# Reshaping a nanobody's grip on UPF0102 protein HND50_14805

The target is UPF0102 protein HND50_14805 from a Calditrichota bacterium. Every structure and every binding outcome below comes from computation, and none has been tested at the bench.

Target sequence: MGNKTANQVLGKKGEQLAKKYLEQAGHNIIAENYRSGRSELDIISQKDSTVVVSEVKSFYSKPLGAAEFRVNKRKQQQIIKGVYGFLSENPKYEGQDVRLDVIVVDFSSYPANITHHQSAFYDDGDY

Starting nanobody, numbered sequentially along the chain: EVQLVESGGGLVQPGGSLRLSCTASGMTGIIIYMGWYRQAPGNQRELAATIIGESSKLYADSVKGRFTISRDKNTVYLQMNSLKPEDTAVYYCHLLAINSRGEELEYWGQGTQVTVSS

The predicted pose of the binder on its target:
């Protein structure tokens, strides 16, 4: 119970920092934790007539590899399905290009280190 | 039953162009998204480009600016310009649809080979 509660608090703080980061980078925040069917989109924002959906990954002990920056195919498909739902419910954004980003919030140091991976699709075969 | 009919693959030199097409025949539902994944030898199948809903486009970073996806009803097209050897892959048409009962229906094409080689 305590570990899950701590992870929930860490996740919410990470999303708050990611939101502030995106605002400072010129994004207009449209929604947070947007639910569409069984999909939940962490942050939906708009910049340069592009709808940007950012997946937020938070941790407090640094991982051993670069795998934390990837969005696997199943998660990617769930996000795309969620974007369909968002566009259906918010038709003023229909027809805009879509971008899927990953924001990593690393709490292993103070202040937390934020890394933003725009268009986070990896085509790295052997890694 | 829905069938995906793909065309347009082939062998091309670096810098060349190809145009893929895919038609969803027998389609009775609403398209959620339709586009292409690609798979190079030894790699996992990865998204190349897709259209979400009617016209919202999503591209992999590696193809953005070189590939253009478009859709006309149940047919999706991928214009592939400035092709590189790294684009060599089997390209699979991918469709997610929803029927009137709210059931998700996923379909994959048989794949078409794109080879970029001198």
């Amino acid at each position: 119970m305590g570990n899950k509660t701590a992870n929930q608090v860490l996740g919410k703080k990470g999303e708050q920092l990611a939101k502030k980061y995106l605002e400072q980078a010129g994004h207009n925040i449209i929604a947070e934790n947007y639910r569409s069917g069984r999909s939940e989109l962490d942050i939906i924002s708009q910049k340069d007539s592009t709808v940007v959906v950012s997946e937020v990954k938070s941790f407090y002990s640094k991982p051993l590899g670069a795998a934390e920056f990837r969005v696997n195919k199943r998660k990617q498909q769930q996000i795309i399905k969620g974007v369909y739902g968002f566009l259906s419910e918010n038709p003023k954004y229909e027809g805009q290009d879509v971008r899927l980003d990953v924001i990593v919030v690393d709490f292993s140091s103070y202040p937390a280190n934020i890394t933003h991976h725009q268009s986070a699709f990896y085509d790295d075969g052997d890694y | 039953e829905v069938q995906l009919v793909e065309s347009g693959g082939g062998l091309v030199q670096p810098g060349g162009s190809l145009r893929l097409s895919c038609t969803a025949s027998g389609m009775t539902g609403i398209i959620i998204y339709m586009g292409w994944y690609r798979q190079a030898p030894g790699n996992q199948r990865e998204l190349a480009a897709t259209i979400i809903g009617e016209s919202s486009k999503l591209y992999a970073d590696s193809v953005k600016g070189r590939f253009t996806i478009s859709r006309d009803k149940n047919t999706v097209y991928l214009q592939m310009n400035s092709l590189k050897p790294e684009d060599t892959a089997v390209y699979y048409c991918h469709l997610l649809a929803i029927n009137s009962r709210g059931e998700e229906l996923e379909y994959w094409g048989q794949g078409t080979q794109v080879t970029v080689s001198s």

## I32→M

After I32→M in CDR1, does the nanobody bind the target more or less avidly? More avidly, according to the prediction, so M32 joins the template. In the starting design, I32 rests against the target's Y84. M32 keeps that contact and adds one with the target's K81. Methionine's longer, flexible side chain probably lets it touch both residues while staying nonpolar.

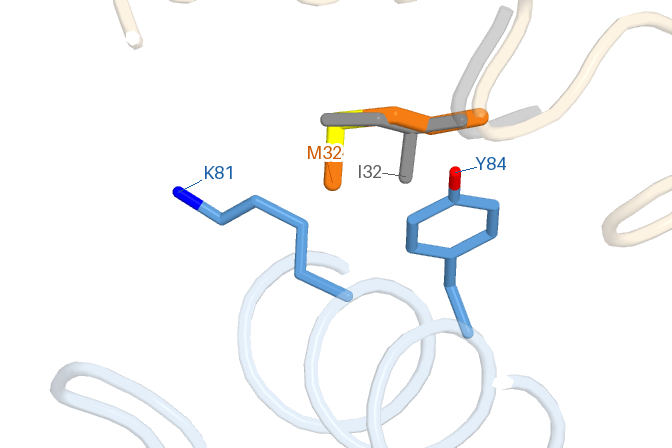
Close-up of I32→M, with the old side chain in gray, the new one in orange, and the target's K81 and Y84 in blue. Throughout, dashed lines are the polar contacts of just the one model drawn; some don't hold up in repeat predictions, and the text doesn't count them.

## S56→L

If you tried S56→L in CDR2 of the M32 template, what outcome for binding would you anticipate? A decline, by the model's reckoning, and the template stays as it was. S56 uses its side chain to hydrogen-bond to the backbone of the target's G95 and Q96. L56 has no lasting contact with the target, and the nanobody settles in a different pose. Leucine cannot form that hydrogen bond, which may be why the original arrangement is lost.

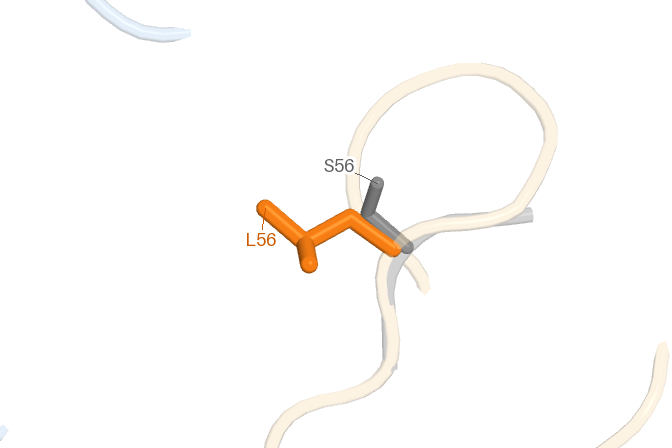
Close-up of S56→L, with the old binder laid onto the new pose and no target residue close enough to be drawn.

## M32→F

Is the interaction with the target likely to be reinforced by M32→F, a second substitution at this CDR1 position? No, it is likely undermined, and M32 stays. The contacts don't explain why: F32 still touches the target's K81 and Y84, and the binder's H94 even gains a hydrogen bond to the target's Q77. One possibility is that a rigid aromatic ring fits less comfortably here than flexible methionine.

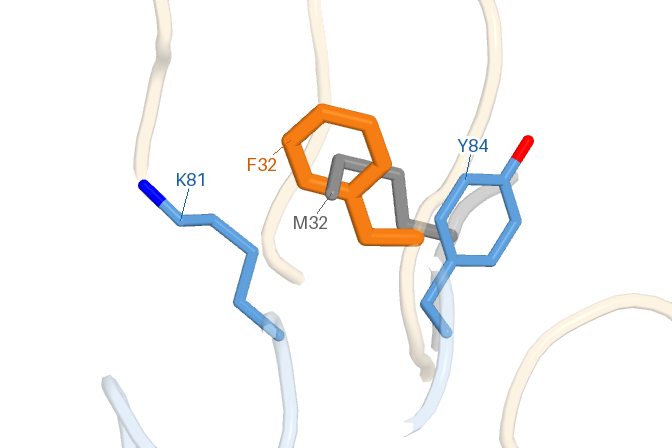
Close-up of M32→F beside the target's K81 and Y84.

## Y33→F

Would you categorise Y33→F, next door in CDR1, as affinity-enhancing, affinity-reducing or affinity-neutral? Affinity-neutral, as far as the prediction can tell, and the template keeps its tyrosine. Y33 lies against the target's I80. F33 does the same and also reaches the target's K81. The substitution removes only a hydroxyl group, so the aromatic ring probably does most of the work at this position.

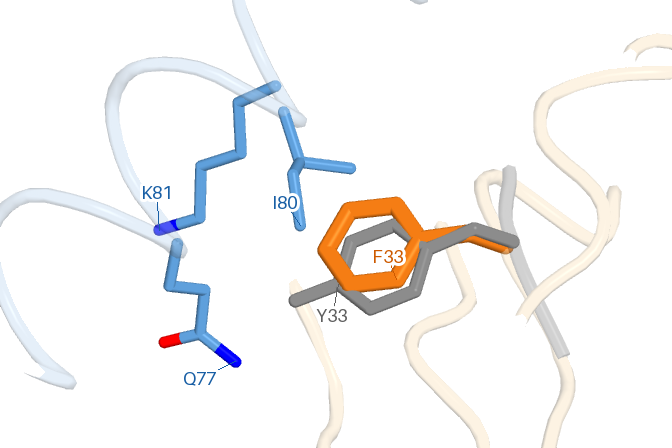
Close-up of Y33→F near the target's Q77, I80 and K81.

## S56→P

Back in CDR2, does the S56→P variant still hold onto the target as well as the template does? No, it is predicted to hold on much less well, and S56 stays. The model cannot settle on a reliable pose for this variant, so its contacts can't be compared with the old ones. Proline's side chain cannot replace serine's hydrogen bond to the backbone of the target's G95 and Q96, and its rigid ring may also disturb the loop.

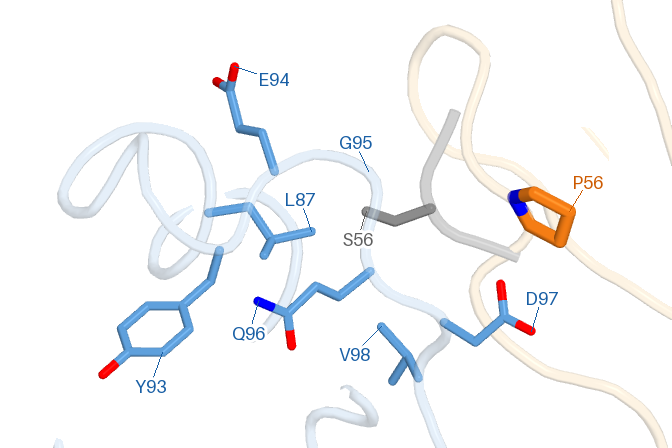
Close-up of S56→P, laid onto the earlier design's pose, near target residues including E94, G95, Q96 and V98.

## G53→N

What's your call on G53→N, also in CDR2: keep, cut or indifferent? Cut; predicted binding worsens sharply, and the template retains its glycine. G53 makes only marginal contact with the target's Y84, so little direct grip was at stake. Even so, the variant yields no dependable pose. Asparagine puts a polar side chain where glycine has none, and this part of the loop may not have room for it.

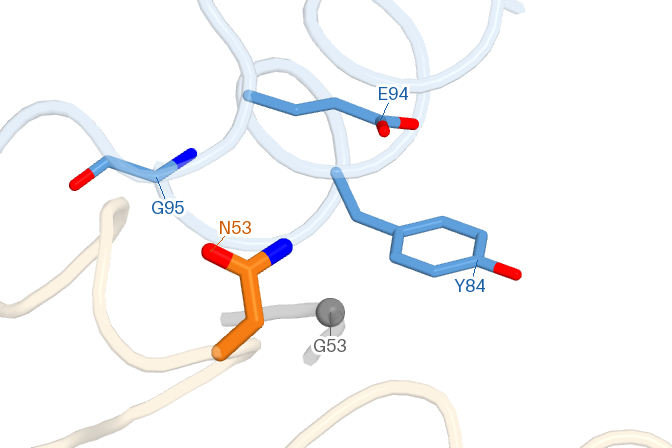
Close-up of G53→N, laid onto the earlier design's pose, near the target's Y84, E94 and G95.

## L58→G

After L58→G, at the far end of CDR2, does the binder grip the target more or less avidly? Far less avidly, the model suggests, so L58 remains. The leucine sits on a nonpolar patch made by the target's I80, V98 and L100. Glycine has no side chain to cover that patch, and the variant gives no pose worth trusting. Losing this greasy contact is the likely reason for the drop.

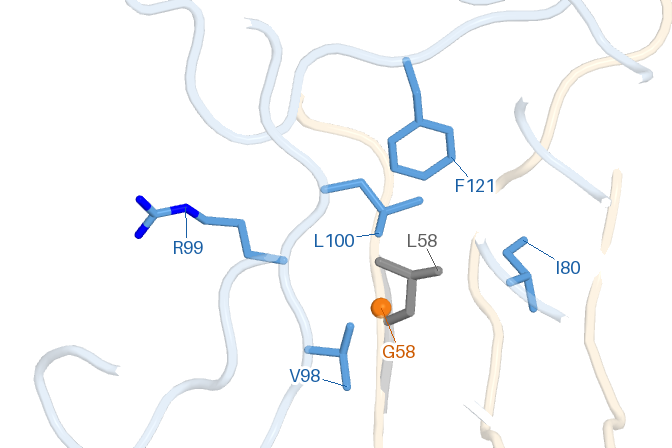
Close-up of L58→G, laid onto the earlier design's pose, near target residues including I80, V98 and L100.

## L58→F

Suppose L58 becomes larger instead: what would you anticipate for binding after L58→F? A steep decline, on the computed evidence, and again the template is unchanged. Phenylalanine is as nonpolar as leucine, so it might seem a natural partner for the target's I80, V98 and L100. Yet the model finds no convincing pose. Since greasiness is preserved, the bulk of the ring is the likelier problem.

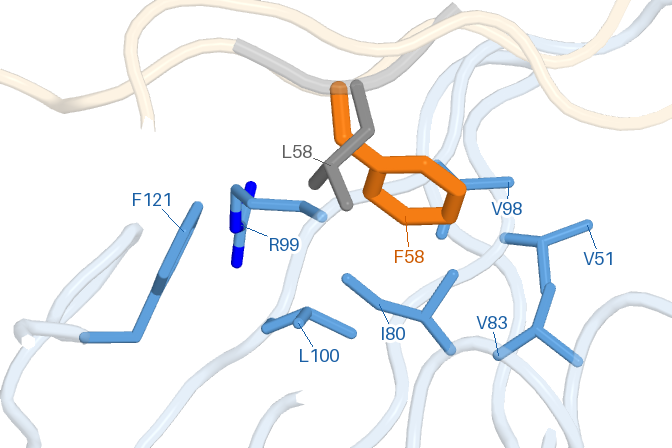
Close-up of L58→F, laid onto the earlier design's pose, near target residues including I80, V83, V98 and L100.

## I52→T

Is the interaction likely to be reinforced by I52→T, in CDR2? No, it is likely undermined, and severely, so I52 stays in the template. This isoleucine has the broadest set of contacts in the binder, touching the target's I80, V83, Y84, L87 and V98. With threonine there, the predicted pose is no longer reliable. Threonine is smaller and carries a polar hydroxyl, a poor match for such a largely nonpolar surface.

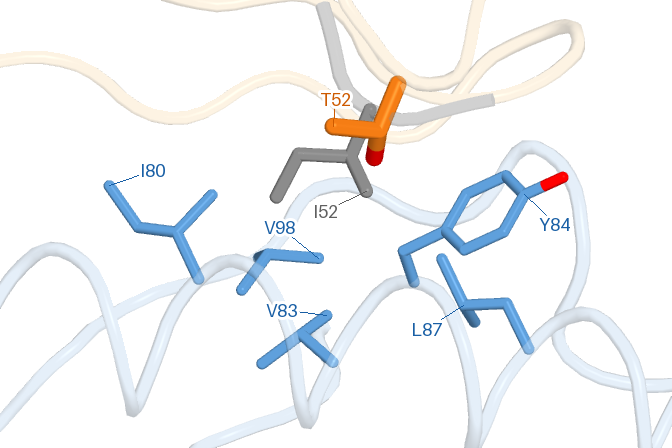
Close-up of I52→T, laid onto the earlier design's pose, near the target's I80, V83, Y84, L87 and V98.

## S56→N

How would you categorise S56→N: affinity-enhancing, affinity-reducing or affinity-neutral? Affinity-reducing, the prediction says, and S56 is retained. Asparagine can form hydrogen bonds, but N56 doesn't recover serine's bond to the backbone of the target's G95 and Q96. It has no stable contact with the target, and the nanobody adopts another pose. Polarity alone therefore seems insufficient, and serine's smaller size may matter too.

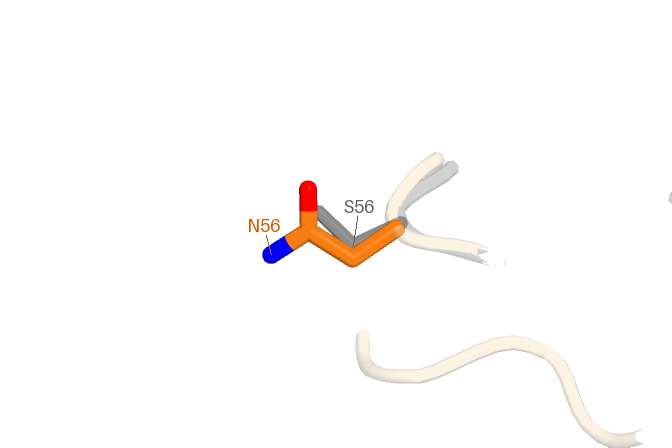
Close-up of S56→N, with the old binder laid onto the new pose and no target residue close enough to be drawn.

## I30→K

Does the I30→K variant, changed near the start of CDR1, still hold onto the target as well as before? Yes, and even better, by prediction, so K30 joins M32 in the template. The contacts offer little explanation: both I30 and K30 only graze the target's Y84. Lysine does bring a positive charge and suits a water-exposed position better than isoleucine, but no specific partner on the target accounts for the gain.

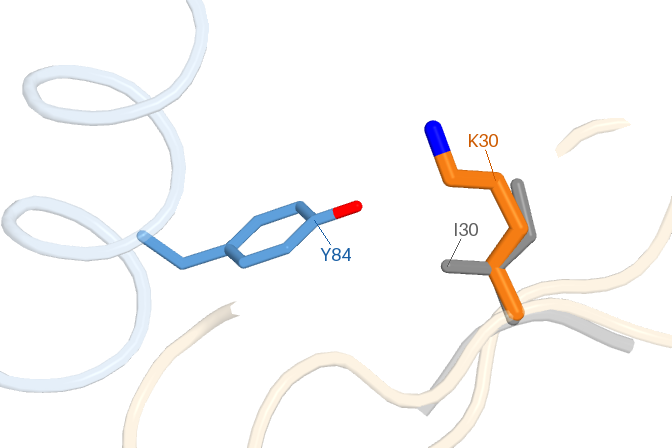
Close-up of I30→K beside the target's Y84.

## L58→W

With K30 and M32 both in the template, what's your call on L58→W: keep, cut or indifferent? Cut; binding is expected to be far weaker, and L58 stays. W58 still touches the target's V98 and L100 and gains R99, but it loses I80. Trading one neighbor for another hardly explains so large a drop. As with phenylalanine, the side chain may simply be too bulky for the site.

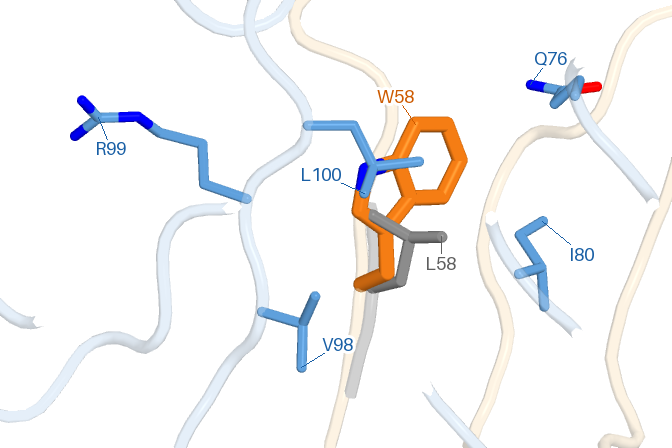
Close-up of L58→W near target residues including I80, V98, R99 and L100.

## S56→H

After S56→H, does the binder hold the target more or less avidly? Much less avidly, in the model's view, and the template keeps serine. The hydrogen bond from S56 to the backbone of the target's G95 and Q96 disappears, H56 finds no lasting contact of its own, and the pose shifts. Histidine is polar but considerably larger than serine, so size is again a plausible obstacle.

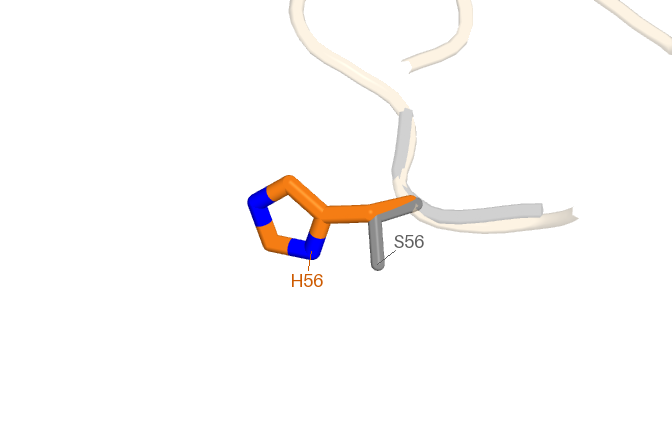
Close-up of S56→H, with the old binder laid onto the new pose and no target residue close enough to be drawn.

## M32→K

If you tried M32→K, placing a second lysine in CDR1, what would you anticipate for binding? A decline, the computation indicates, and M32 stays. K32 still touches the target's Y84 but loses K81, which is also positively charged; repulsion between the two is a likely factor. Nearby, the binder's Y33 picks up K81, while L47 loses the target's Q76 and I52 loses V98.

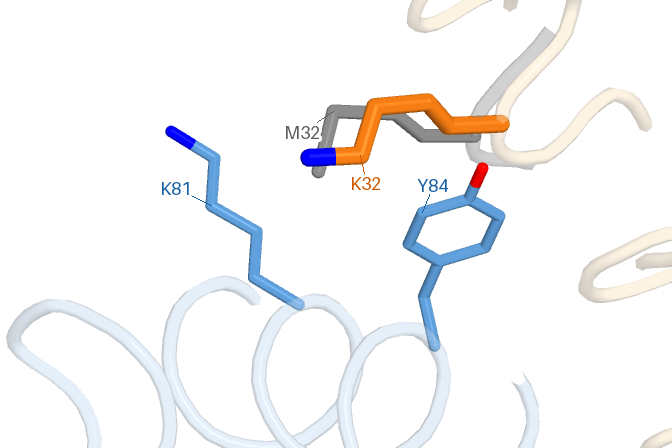
Close-up of M32→K beside the target's K81 and Y84.

## K30→E

Is the interaction likely to be reinforced by K30→E, which reverses the charge at this CDR1 position? No, it is likely undermined, and by a wide margin, so K30 is kept. Lysine's slight contact with the target's Y84 goes, and E30 makes no steady contact instead. So small a loss cannot account for the size of the drop. The result does suggest that negative charge is unwelcome here, though the contacts don't show what opposes it.

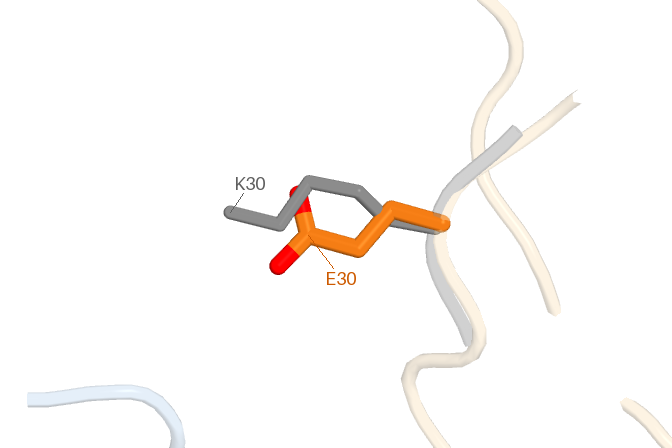
Close-up of K30→E, with the old binder laid onto the new pose and no target residue close enough to be drawn.

## S56→D

Where would you place S56→D: affinity-enhancing, affinity-reducing or affinity-neutral? Strongly affinity-reducing, according to the model, and the template stands. D56 does find a partner, both touching and hydrogen-bonding to the target's N3, but it does so in a different pose. The bond to the backbone of the target's G95 and Q96 is gone. A new hydrogen bond evidently doesn't make up for losing the original arrangement.

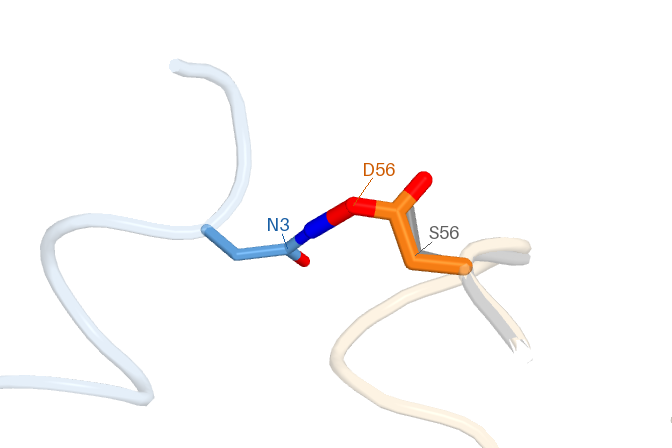
Close-up of S56→D, with the old binder laid onto the new pose, near the target's N3.

## The final design

The best design is the starting nanobody with two substitutions, I30→K and I32→M. It is predicted to bind far better than the start, in a pose the model is confident about.

Final nanobody: EVQLVESGGGLVQPGGSLRLSCTASGMTGKIMYMGWYRQAPGNQRELAATIIGESSKLYADSVKGRFTISRDKNTVYLQMNSLKPEDTAVYYCHLLAINSRGEELEYWGQGTQVTVSS

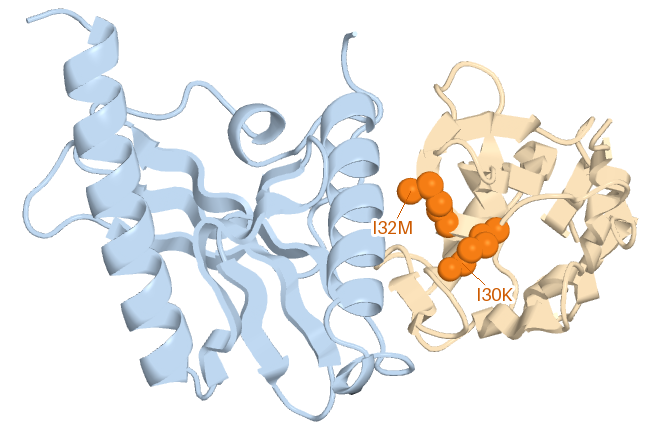
The whole final complex, with the target in pale blue, the binder in pale orange, and the side chains that differ from the start shown as orange spheres.

## What this target wants from a binder

The predictions favor a nonpolar core in CDR2. I52 and L58 cover the target's I80, V98 and neighboring residues, and both appear hard to replace. Position 52 suits a nonpolar side chain, with threonine a poor substitute. Position 58 wants a mid-sized one: glycine, phenylalanine and tryptophan all fare far worse.

Beside that core, position 56 calls for serine, which is small and able to hydrogen-bond to the backbone of the target's G95 and Q96. Leucine, proline, asparagine, histidine and aspartate all fall short, so neither greasiness, polarity nor charge is enough by itself. Glycine looks like the safe choice at position 53, although only asparagine was tried against it.

In CDR1, position 32 favors flexible, nonpolar methionine over isoleucine, phenylalanine or lysine. Position 33 needs an aromatic ring, to judge from tyrosine and phenylalanine performing alike. Position 30 prefers lysine to isoleucine and strongly disfavors glutamate, for reasons the contacts leave open.

Charge matters around the target's K81. In CDR3, the binder's E104 forms a salt bridge with it, a contact worth preserving though no variant tests it. The predictions advise against placing a lysine at position 32, close to K81, and against disturbing the small, tightly fitted residues of CDR2.